Design review of a helical minibinder against Buchnera aphidicola FliJ

The starting design was a 64-residue minibinder that laid two helices against a helical surface of the flagellar protein FliJ from Buchnera aphidicola. All structures and effects described here were determined by computation, and none by experiment.

Target sequence: MMKIQNIYLKKNKTLNQLEILTSYKKEYIKKMHAEMISGISVHCLINYQSFIVMLDHIIQENLCVIENDTKIIKESIENLTKNHINLKTWTYLNAINKQRILKIKTIKEQSINDNYTQLKFLKKDAYFNVGNNESHNISEQYD

Starting binder sequence: PSEEEIEKTKRRVELIKILIPHLRNKEPGRLALNAAREFKDETDDDEFAAIFQELIDQIEDFLS

The two are predicted to dock like this:
């Protein structure tokens, strides 16, 4: 596949050719009109018209090439832009997911610490309560 | 030759170079040959005339 830079360089070359062709066509038509005023044979007029038709065909070919190259460049840029947006989206979602994982880990650590503190408090009360010795099952816990 | 004449000649040379590949797909190259000969006759500079003669020779070779 041709690089987008190579297509751009081709388009610029075609634009330069188009400028040369259109500029000369303008000069040539002025020359034809000047000769028509001073007198021109039918043979000479036919030659002028034939050359103008040839120039117009080549100009039209260059315009078609430019249009096609412009379309290819546009499609290539749209594909690059789409891929860039997809990468940004994936990076953003991954960062959000990492933050969610860290938040869940922090909540679990906080909950474990709170349970440990509460368990210490319950053990302290059990020293002062002679008749009530229930152990709490903490291990599930926490699923 | 003046800057204007040099630039004009460069553009005419490029025009003929643009026309040469299209001669096979269009009418006979007689019209392009006439343009190159006219450009040669219009210049007073011997070096420019030689450049146009080389293009005339290329057109004639291409059409042969």
């Amino acid at each position: 596949m041709m690089k987008i830079q190579n297509i751009y360089l081709k388009k610029n070359k075609t634009l330069n050719q188009l400028e040369i062709l259109t500029s000369y066509k303008k000069e040539y038509i002025k020359k034809m009109h000047a000769e028509m005023i001073s007198g021109i044979s039918v043979h000479c007029l036919i030659n002028y018209q034939s050359f103008i038709v040839m120039l117009d065909h080549i100009i039209q070919e260059n315009l078609c090439v430019i249009e096609n190259d412009t379309k290819i460049i546009k499609e290539s840029i749209e594909n690059l832009t789409k891929n860039h947006i997809n990468l940004k989206t994936w990076t953003y979602l991954n960062a959000i997911n990492k933050q969610r994982i860290l938040k869940i880990k922090t909540i679990k650590e906080q909950s474990i610490n709170d349970n440990y503190t509460q368990l210490k408090f319950l053990k302290k009360d059990a020293y002062f309560n002679v008749g009530n010795n229930e152990s709490h099952n903490i291990s599930e816990q926490y699923d | 030759p003046s800057e204007e004449e040099i630039e004009k000649t460069k553009r005419r040379v490029e025009l003929i170079k643009i026309l040469i590949p299209h001669l096979r797909n269009k009418e006979p190259g007689r019209l392009a040959l006439n343009a190159a000969r006219e450009f040669k006759d219009e210049t007073d500079d011997d070096e420019f005339a030689a450049i146009f003669q080389e293009l005339i020779d290329q057109i004639e070779d291409f059409l042969s």

On the binder's first helix, Glu14, Leu15 and Ile18 gathered around target Ile20, with Leu15 also reaching target Tyr24 and Ile18 reaching target Gln17 and Leu21. Binder Leu19 lay against target Phe51 and Met54, and binder His22 against target Ile58. Binder Arg11 formed a salt bridge with target Glu19 and a hydrogen bond to target Ser23. From the second helix, Leu31 rested on target Ser50 and Phe51, Phe39 rested on target Tyr24, and Glu38 paired with target Lys31. Each variant was made from the best design so far, called the template, and compared with it. Substitutions always refer to the binder.

Glutamine in place of Glu38, together with isoleucine in place of Phe39, was a predicted setback. The variant could not be placed reliably on the target. It gave up both the charge that paired with target Lys31 and the ring that lay on target Tyr24, so either loss could have mattered.

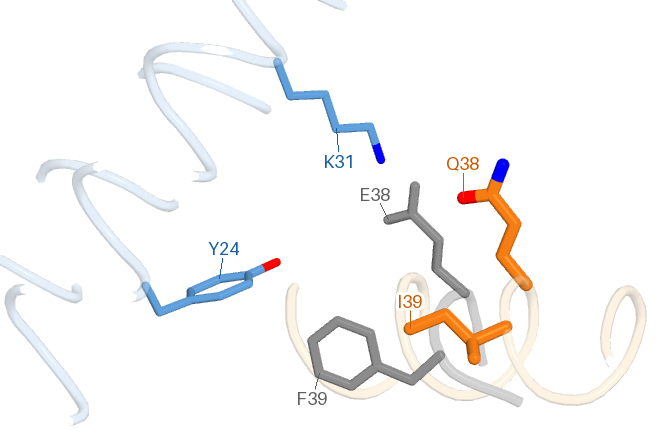
Gln38 and Ile39 overlaid on the template pose near target Tyr24 and Lys31, with old side chains gray, new ones orange and target residues blue. The close-ups each come from a single predicted structure, whose polar contacts are dashed; the discussion ignores those that don't recur across predictions.

With tyrosine in place of Glu42, the modelled association seemed to deteriorate sharply, leaving no dependable pose. Glu42 had no steady target contact, so the contacts did not explain this. Losing an acid in the neighbourhood of target Lys31 was one possible cause.

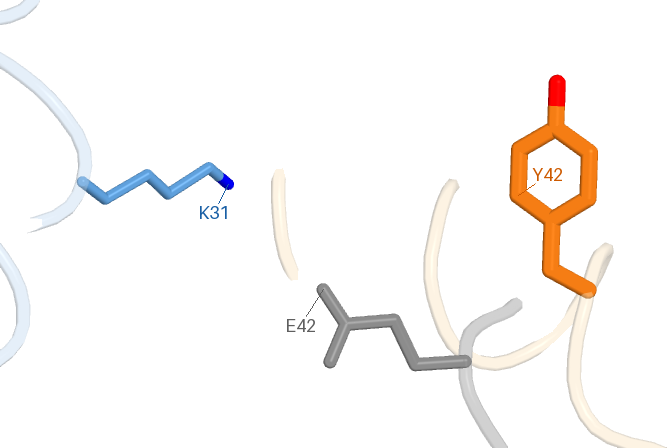
Tyrosine in place of Glu42, overlaid on the template pose near target Lys31.

According to the prediction, isoleucine in place of Phe39, this time alone, made the binder far worse at holding the target. The pose was again uncertain, even with Glu38 intact. Isoleucine branches next to the backbone and may have been the wrong shape to reach target Tyr24 as the ring had.

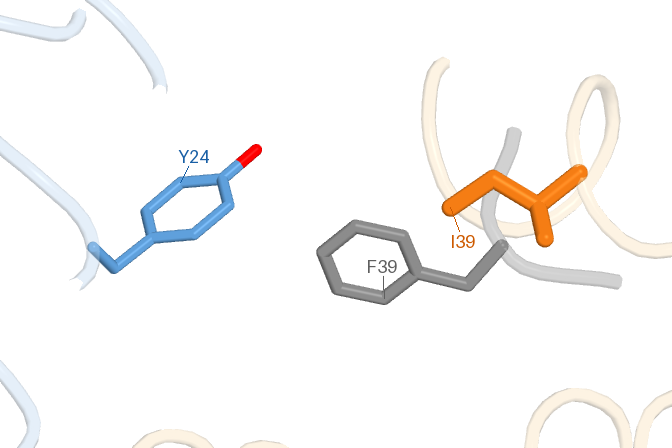
Isoleucine in place of Phe39, overlaid on the template pose beside target Tyr24.

Against the template, isoleucine in place of Ala32 was predicted to give a much poorer binder. Alanine had only grazed target Phe51, yet the larger residue yielded no convincing complex. That light contact may have marked a tight space with little room to fill.

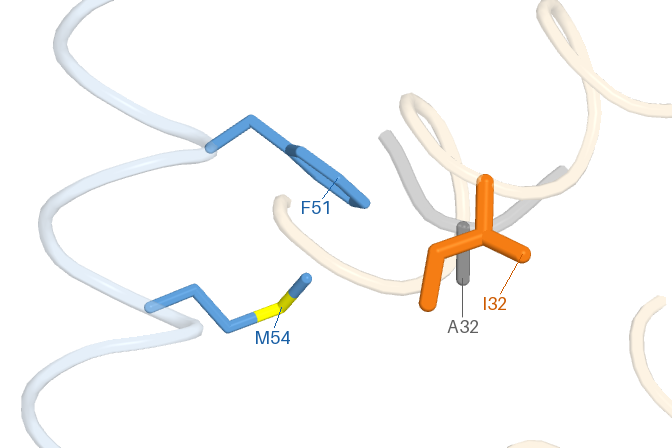
Isoleucine in place of Ala32, overlaid on the template pose near target Phe51 and Met54.

The variant with phenylalanine in place of Leu19 behaved in the model as a severely compromised binder. Leucine had fitted against target Phe51 and Met54, whereas the variant found no settled position. A rigid ring was probably too bulky for this spot, although it kept the hydrophobic character.

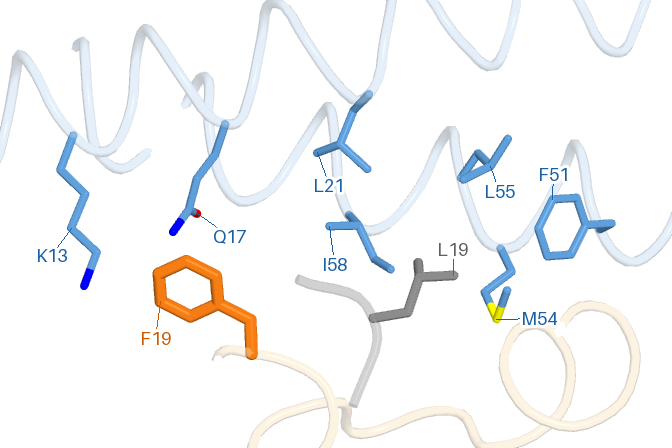
Phenylalanine in place of Leu19, overlaid on the template pose near target Phe51, Met54, Leu55 and Ile58.

Serine in place of Thr9 was a predicted improvement, and this variant became the template. Neither residue on the first helix touched the target consistently, but the binder's pose shifted. Any benefit of removing the methyl group was presumably indirect, since the contacts offered no explanation.

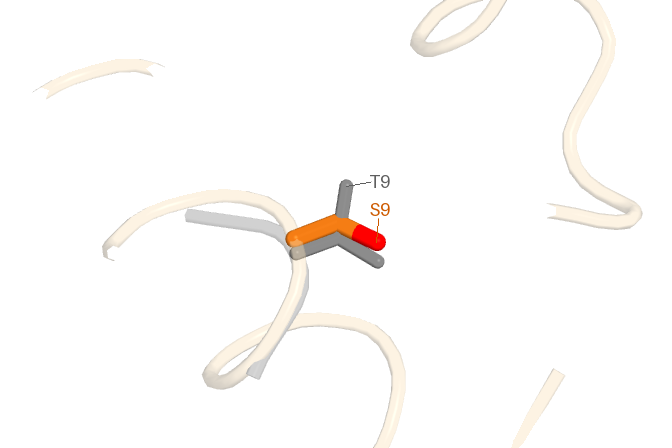
Serine in place of Thr9, with no target residue close enough to be drawn.

With tyrosine in place of Arg11, the computed association seemed to weaken greatly, and the pose became unreliable. Tyrosine could not reproduce the salt bridge to target Glu19 and was poorly suited to inherit the hydrogen bond to target Ser23. Its stiff ring may also have been hard to accommodate where a flexible chain had been.

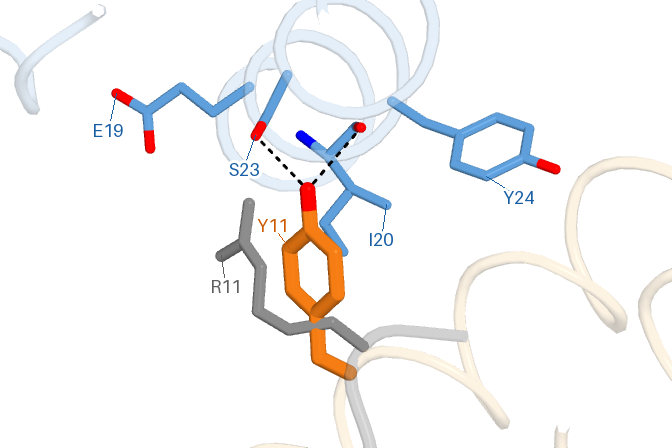
Tyrosine in place of Arg11, with target Glu19, Ile20, Ser23 and Tyr24.

According to the prediction, lysine in place of Leu15 made the binder much less able to hold the target. Leucine had covered target Ile20 and Tyr24, and no credible pose remained without it. Burying a charge against that largely nonpolar surface was probably costly.

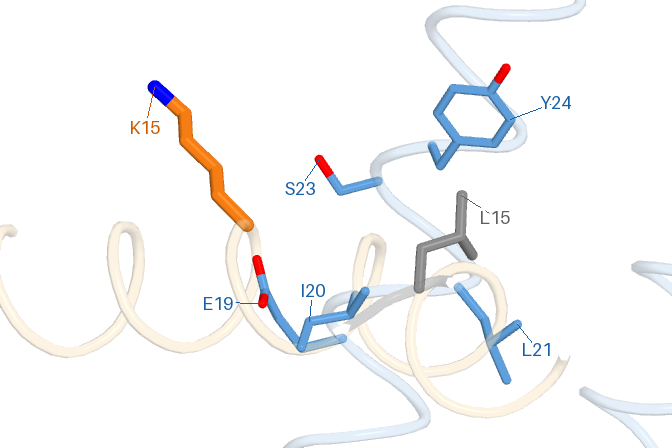
Lysine in place of Leu15, overlaid on the template pose near target Ile20, Leu21 and Tyr24.

Against the template, isoleucine in place of Leu31 with aspartate in place of Ala35 was predicted to leave a far poorer binder, with no well-defined pose. Both original residues had lain on target Phe51, and Leu31 also on target Ser50. An acid facing an aromatic ring was a plausible cause, but the altered branching at position 31 could also have contributed.

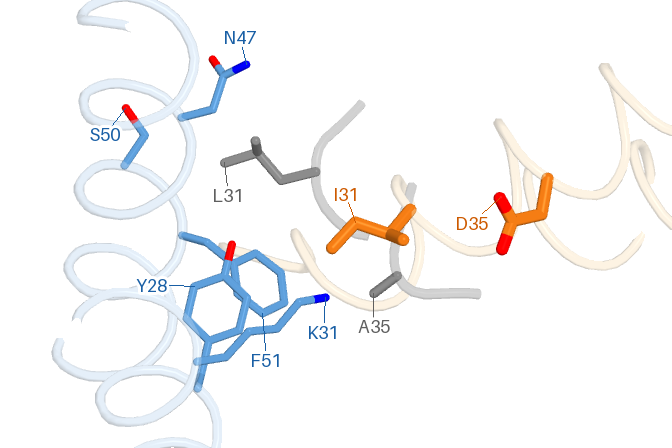
Ile31 and Asp35 overlaid on the template pose near target Tyr28, Ser50 and Phe51.

The variant with leucine in place of Ile18 behaved as a badly compromised binder in the calculation, and its placement was uncertain. Isoleucine had nestled among target Gln17, Ile20 and Leu21. Because the two side chains are isomers, the result suggested that this site was sensitive to shape.

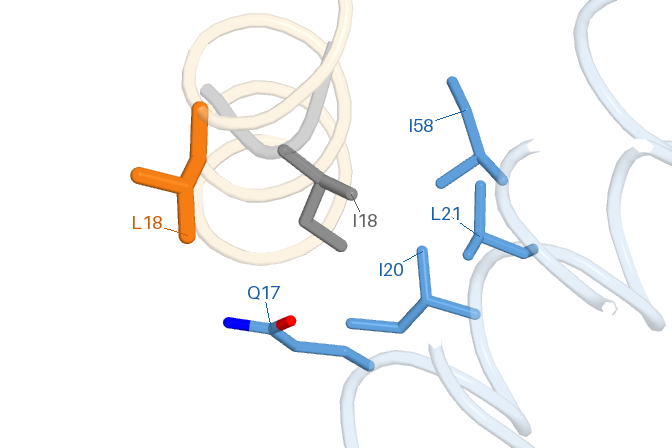
Leucine in place of Ile18, overlaid on the template pose near target Gln17, Ile20, Leu21 and Ile58.

Lysine in place of Leu19 was likely a major setback, as the model produced no trustworthy complex. It put a charged group where leucine had met target Phe51 and Met54. Taken with the phenylalanine result, this suggested a need for a nonpolar side chain of moderate size.

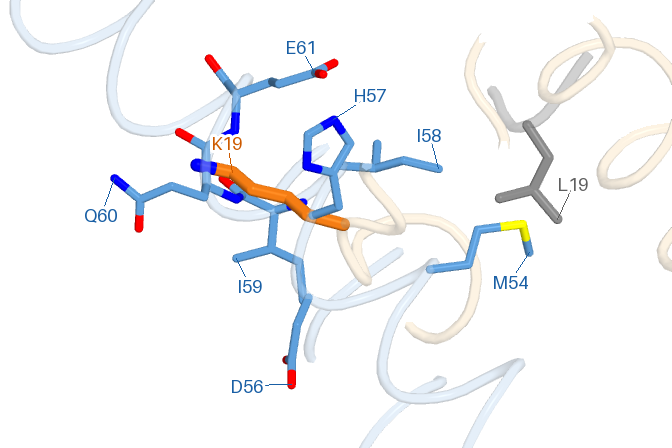
Lysine in place of Leu19, overlaid on the template pose near target Met54, Ile58 and Glu61.

With phenylalanine in place of Leu15, the predicted association seemed to improve, and the substitution was carried forward. The ring kept leucine's contacts with target Ile20 and Tyr24 and extended to target Leu21, Tyr28, Phe51 and Leu55. It appeared to fill a hydrophobic hollow between the target's helices that leucine had only partly occupied. That presumably outweighed the loss of the hydrogen bond from binder Arg11 to target Ser23.

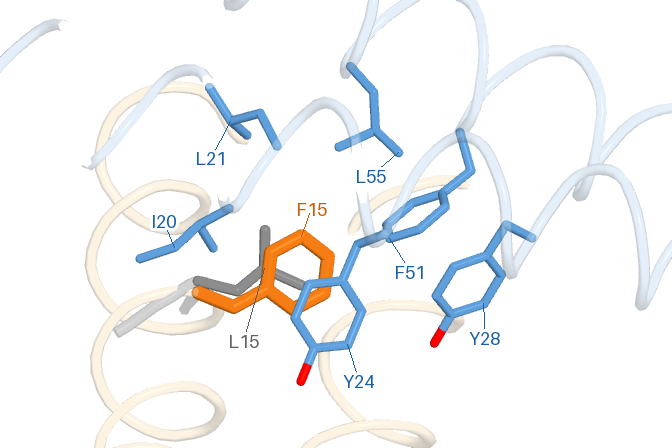
Phenylalanine in place of Leu15, with target Ile20, Leu21, Tyr24, Tyr28, Phe51 and Leu55.

According to the prediction, lysine in place of Leu31 with glycine in place of Ala35 made the binder far worse at holding the target, and no clear pose emerged. In this template Leu31 lay against target Asn47 and Phe51, while Ala35 just brushed target Tyr28. Lysine brought charge to a packing position and glycine tends to loosen a helix, but their effects could not be separated.

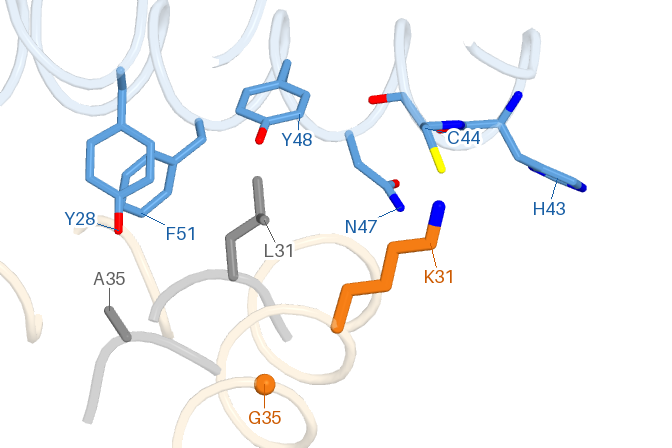
Lys31 and Gly35 of the binder overlaid on the template pose near target Tyr28, Asn47 and Phe51.

Against the template, lysine in place of Arg24 with valine in place of Ala35 was predicted to give a better binder, and both were kept. Valine turned alanine's glancing touch on target Tyr28 into real packing, although binder Leu31 lost contact with target Asn47. Binder position 24, in a loop, had no steady target contact before or after. The added nonpolar bulk at position 35 was a plausible source of the gain, but it was not tested alone.

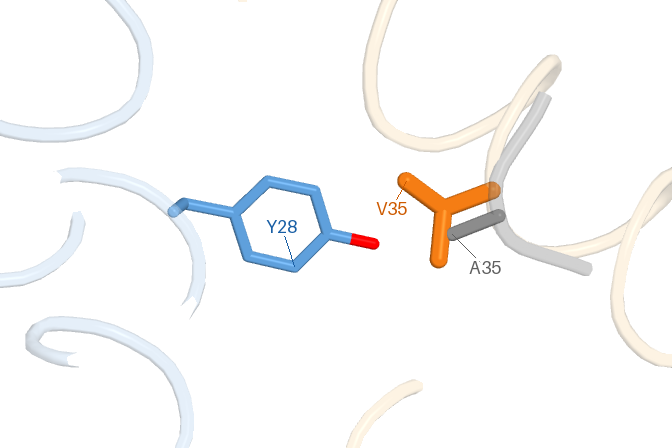
Valine in place of Ala35, with target Tyr28.

The variant with phenylalanine in place of Leu19, made on this newer template, behaved in the model as a heavily compromised binder. Leucine had been resting on target Phe51, and the ring again left the pose unresolved. The intervening substitutions had apparently opened no room for it.

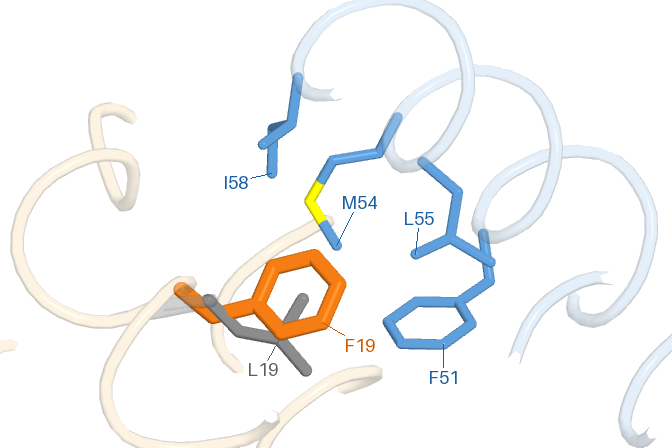
Phenylalanine in place of Leu19, with target Phe51, Met54, Leu55 and Ile58.

Glutamine in place of Arg11, combined with aspartate in place of Glu14, was a predicted setback. Glutamine settled against target Ile20 and Tyr24 instead of pairing with target Glu19, and the shorter aspartate scarcely reached target Ile20, on which Glu14 had packed. The new packing apparently did not compensate, though neither substitution could be blamed individually.

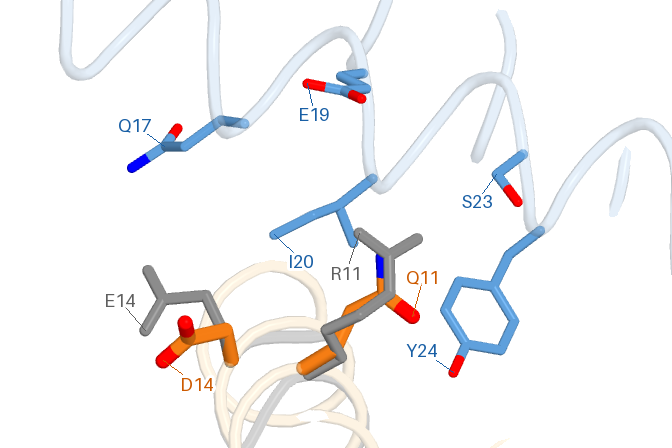
Gln11 and Asp14 with target Gln17, Glu19, Ile20, Ser23 and Tyr24.

With leucine in place of Phe39, the modelled association seemed to strengthen, and the variant became the template. Leucine still lay on target Tyr24, but contacts changed elsewhere. Binder Arg12 gained a salt bridge to target Glu27, and binder Leu31 gained contact with target Ser50 and Met54. Binder Leu23 left target Met54, and binder Pro28 left target Ser50. The smaller side chain may have let the helices seat differently. Since isoleucine had fared badly here on an earlier template, branching probably mattered as well as size.

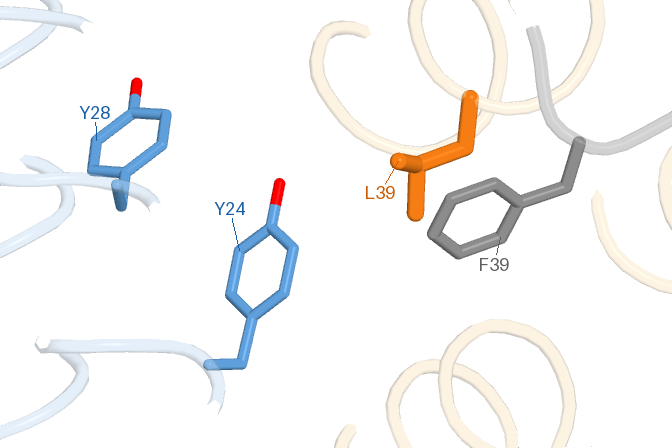
Leucine in place of Phe39, with target Tyr24 and Tyr28.

According to the prediction, tyrosine in place of Phe15 made the binder far worse at holding the target. Phenylalanine had been surrounded by target Ile20, Leu21, Tyr24, Phe51 and Leu55, and adding only a hydroxyl left no reliable pose. The hollow probably lacked either space or a hydrogen-bonding partner for that group.

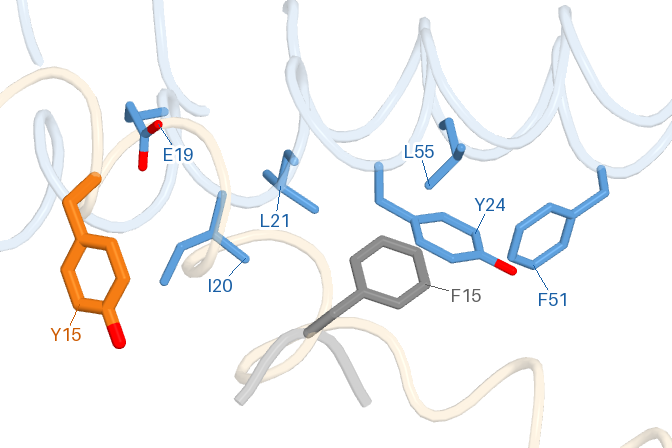
Tyrosine in place of Phe15, overlaid on the template pose among target Ile20, Leu21, Tyr24, Phe51 and Leu55.

Against the template, leucine in place of Arg11 was predicted to leave the binder about unchanged, and it was not adopted. Arginine had paired with target Glu19 and regained its hydrogen bond to target Ser23. Leucine merely skimmed target Ile20, and binder Glu14 stopped packing there. These interactions therefore looked dispensable in this template, which suggested that the earlier tyrosine result reflected more than lost charge.

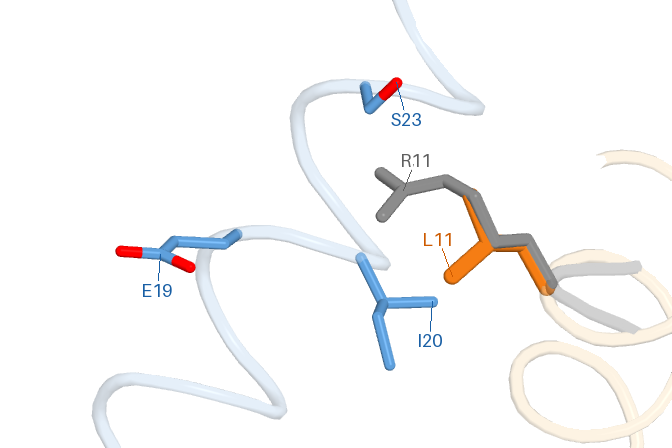
Leucine in place of Arg11, with target Glu19, Ile20 and Ser23.

The best design overall carried Ser9, Phe15, Lys24, Val35 and Leu39. It was predicted to bind far better than the starting design, and its interface was modelled with confidence.

Final binder sequence: PSEEEIEKSKRRVEFIKILIPHLKNKEPGRLALNVARELKDETDDDEFAAIFQELIDQIEDFLS

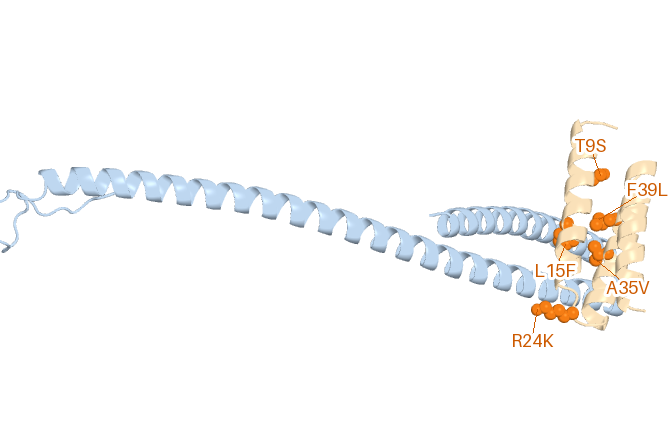
The whole final complex, with the target pale blue, the binder pale orange and side chains that differ from the start shown as orange spheres.

The predictions favored a closely fitted hydrophobic core. At its centre was phenylalanine at binder position 15, among target Ile20, Leu21, Tyr24, Phe51 and Leu55. It was flanked by isoleucine at 18, against target Gln17, Ile20 and Leu21, and leucine at 19, against target Phe51 and Met54. On the second helix, the preferred design had leucine at 31 over target Ser50, Phe51 and Met54, a small residue at 32, valine at 35 against target Tyr24, Tyr28 and Phe51, and leucine at 39 on target Tyr24.

Around that core, the final model paired binder Glu38 and Glu42 with target Lys31, binder Arg12 with target Glu27, and binder Arg11 with target Glu19, though leucine served about as well at 11. The predictions argued against lysine at 15 or 19, tyrosine at 11, 15 or 42, phenylalanine at 19, leucine at 18, and isoleucine at 32 or 39. Charged residues or glycine at 31 and 35 also looked risky, though they were tried only in pairs of substitutions. On this target, the models favored nonpolar side chains matched in shape to each site, and extra bulk only where there was room for it.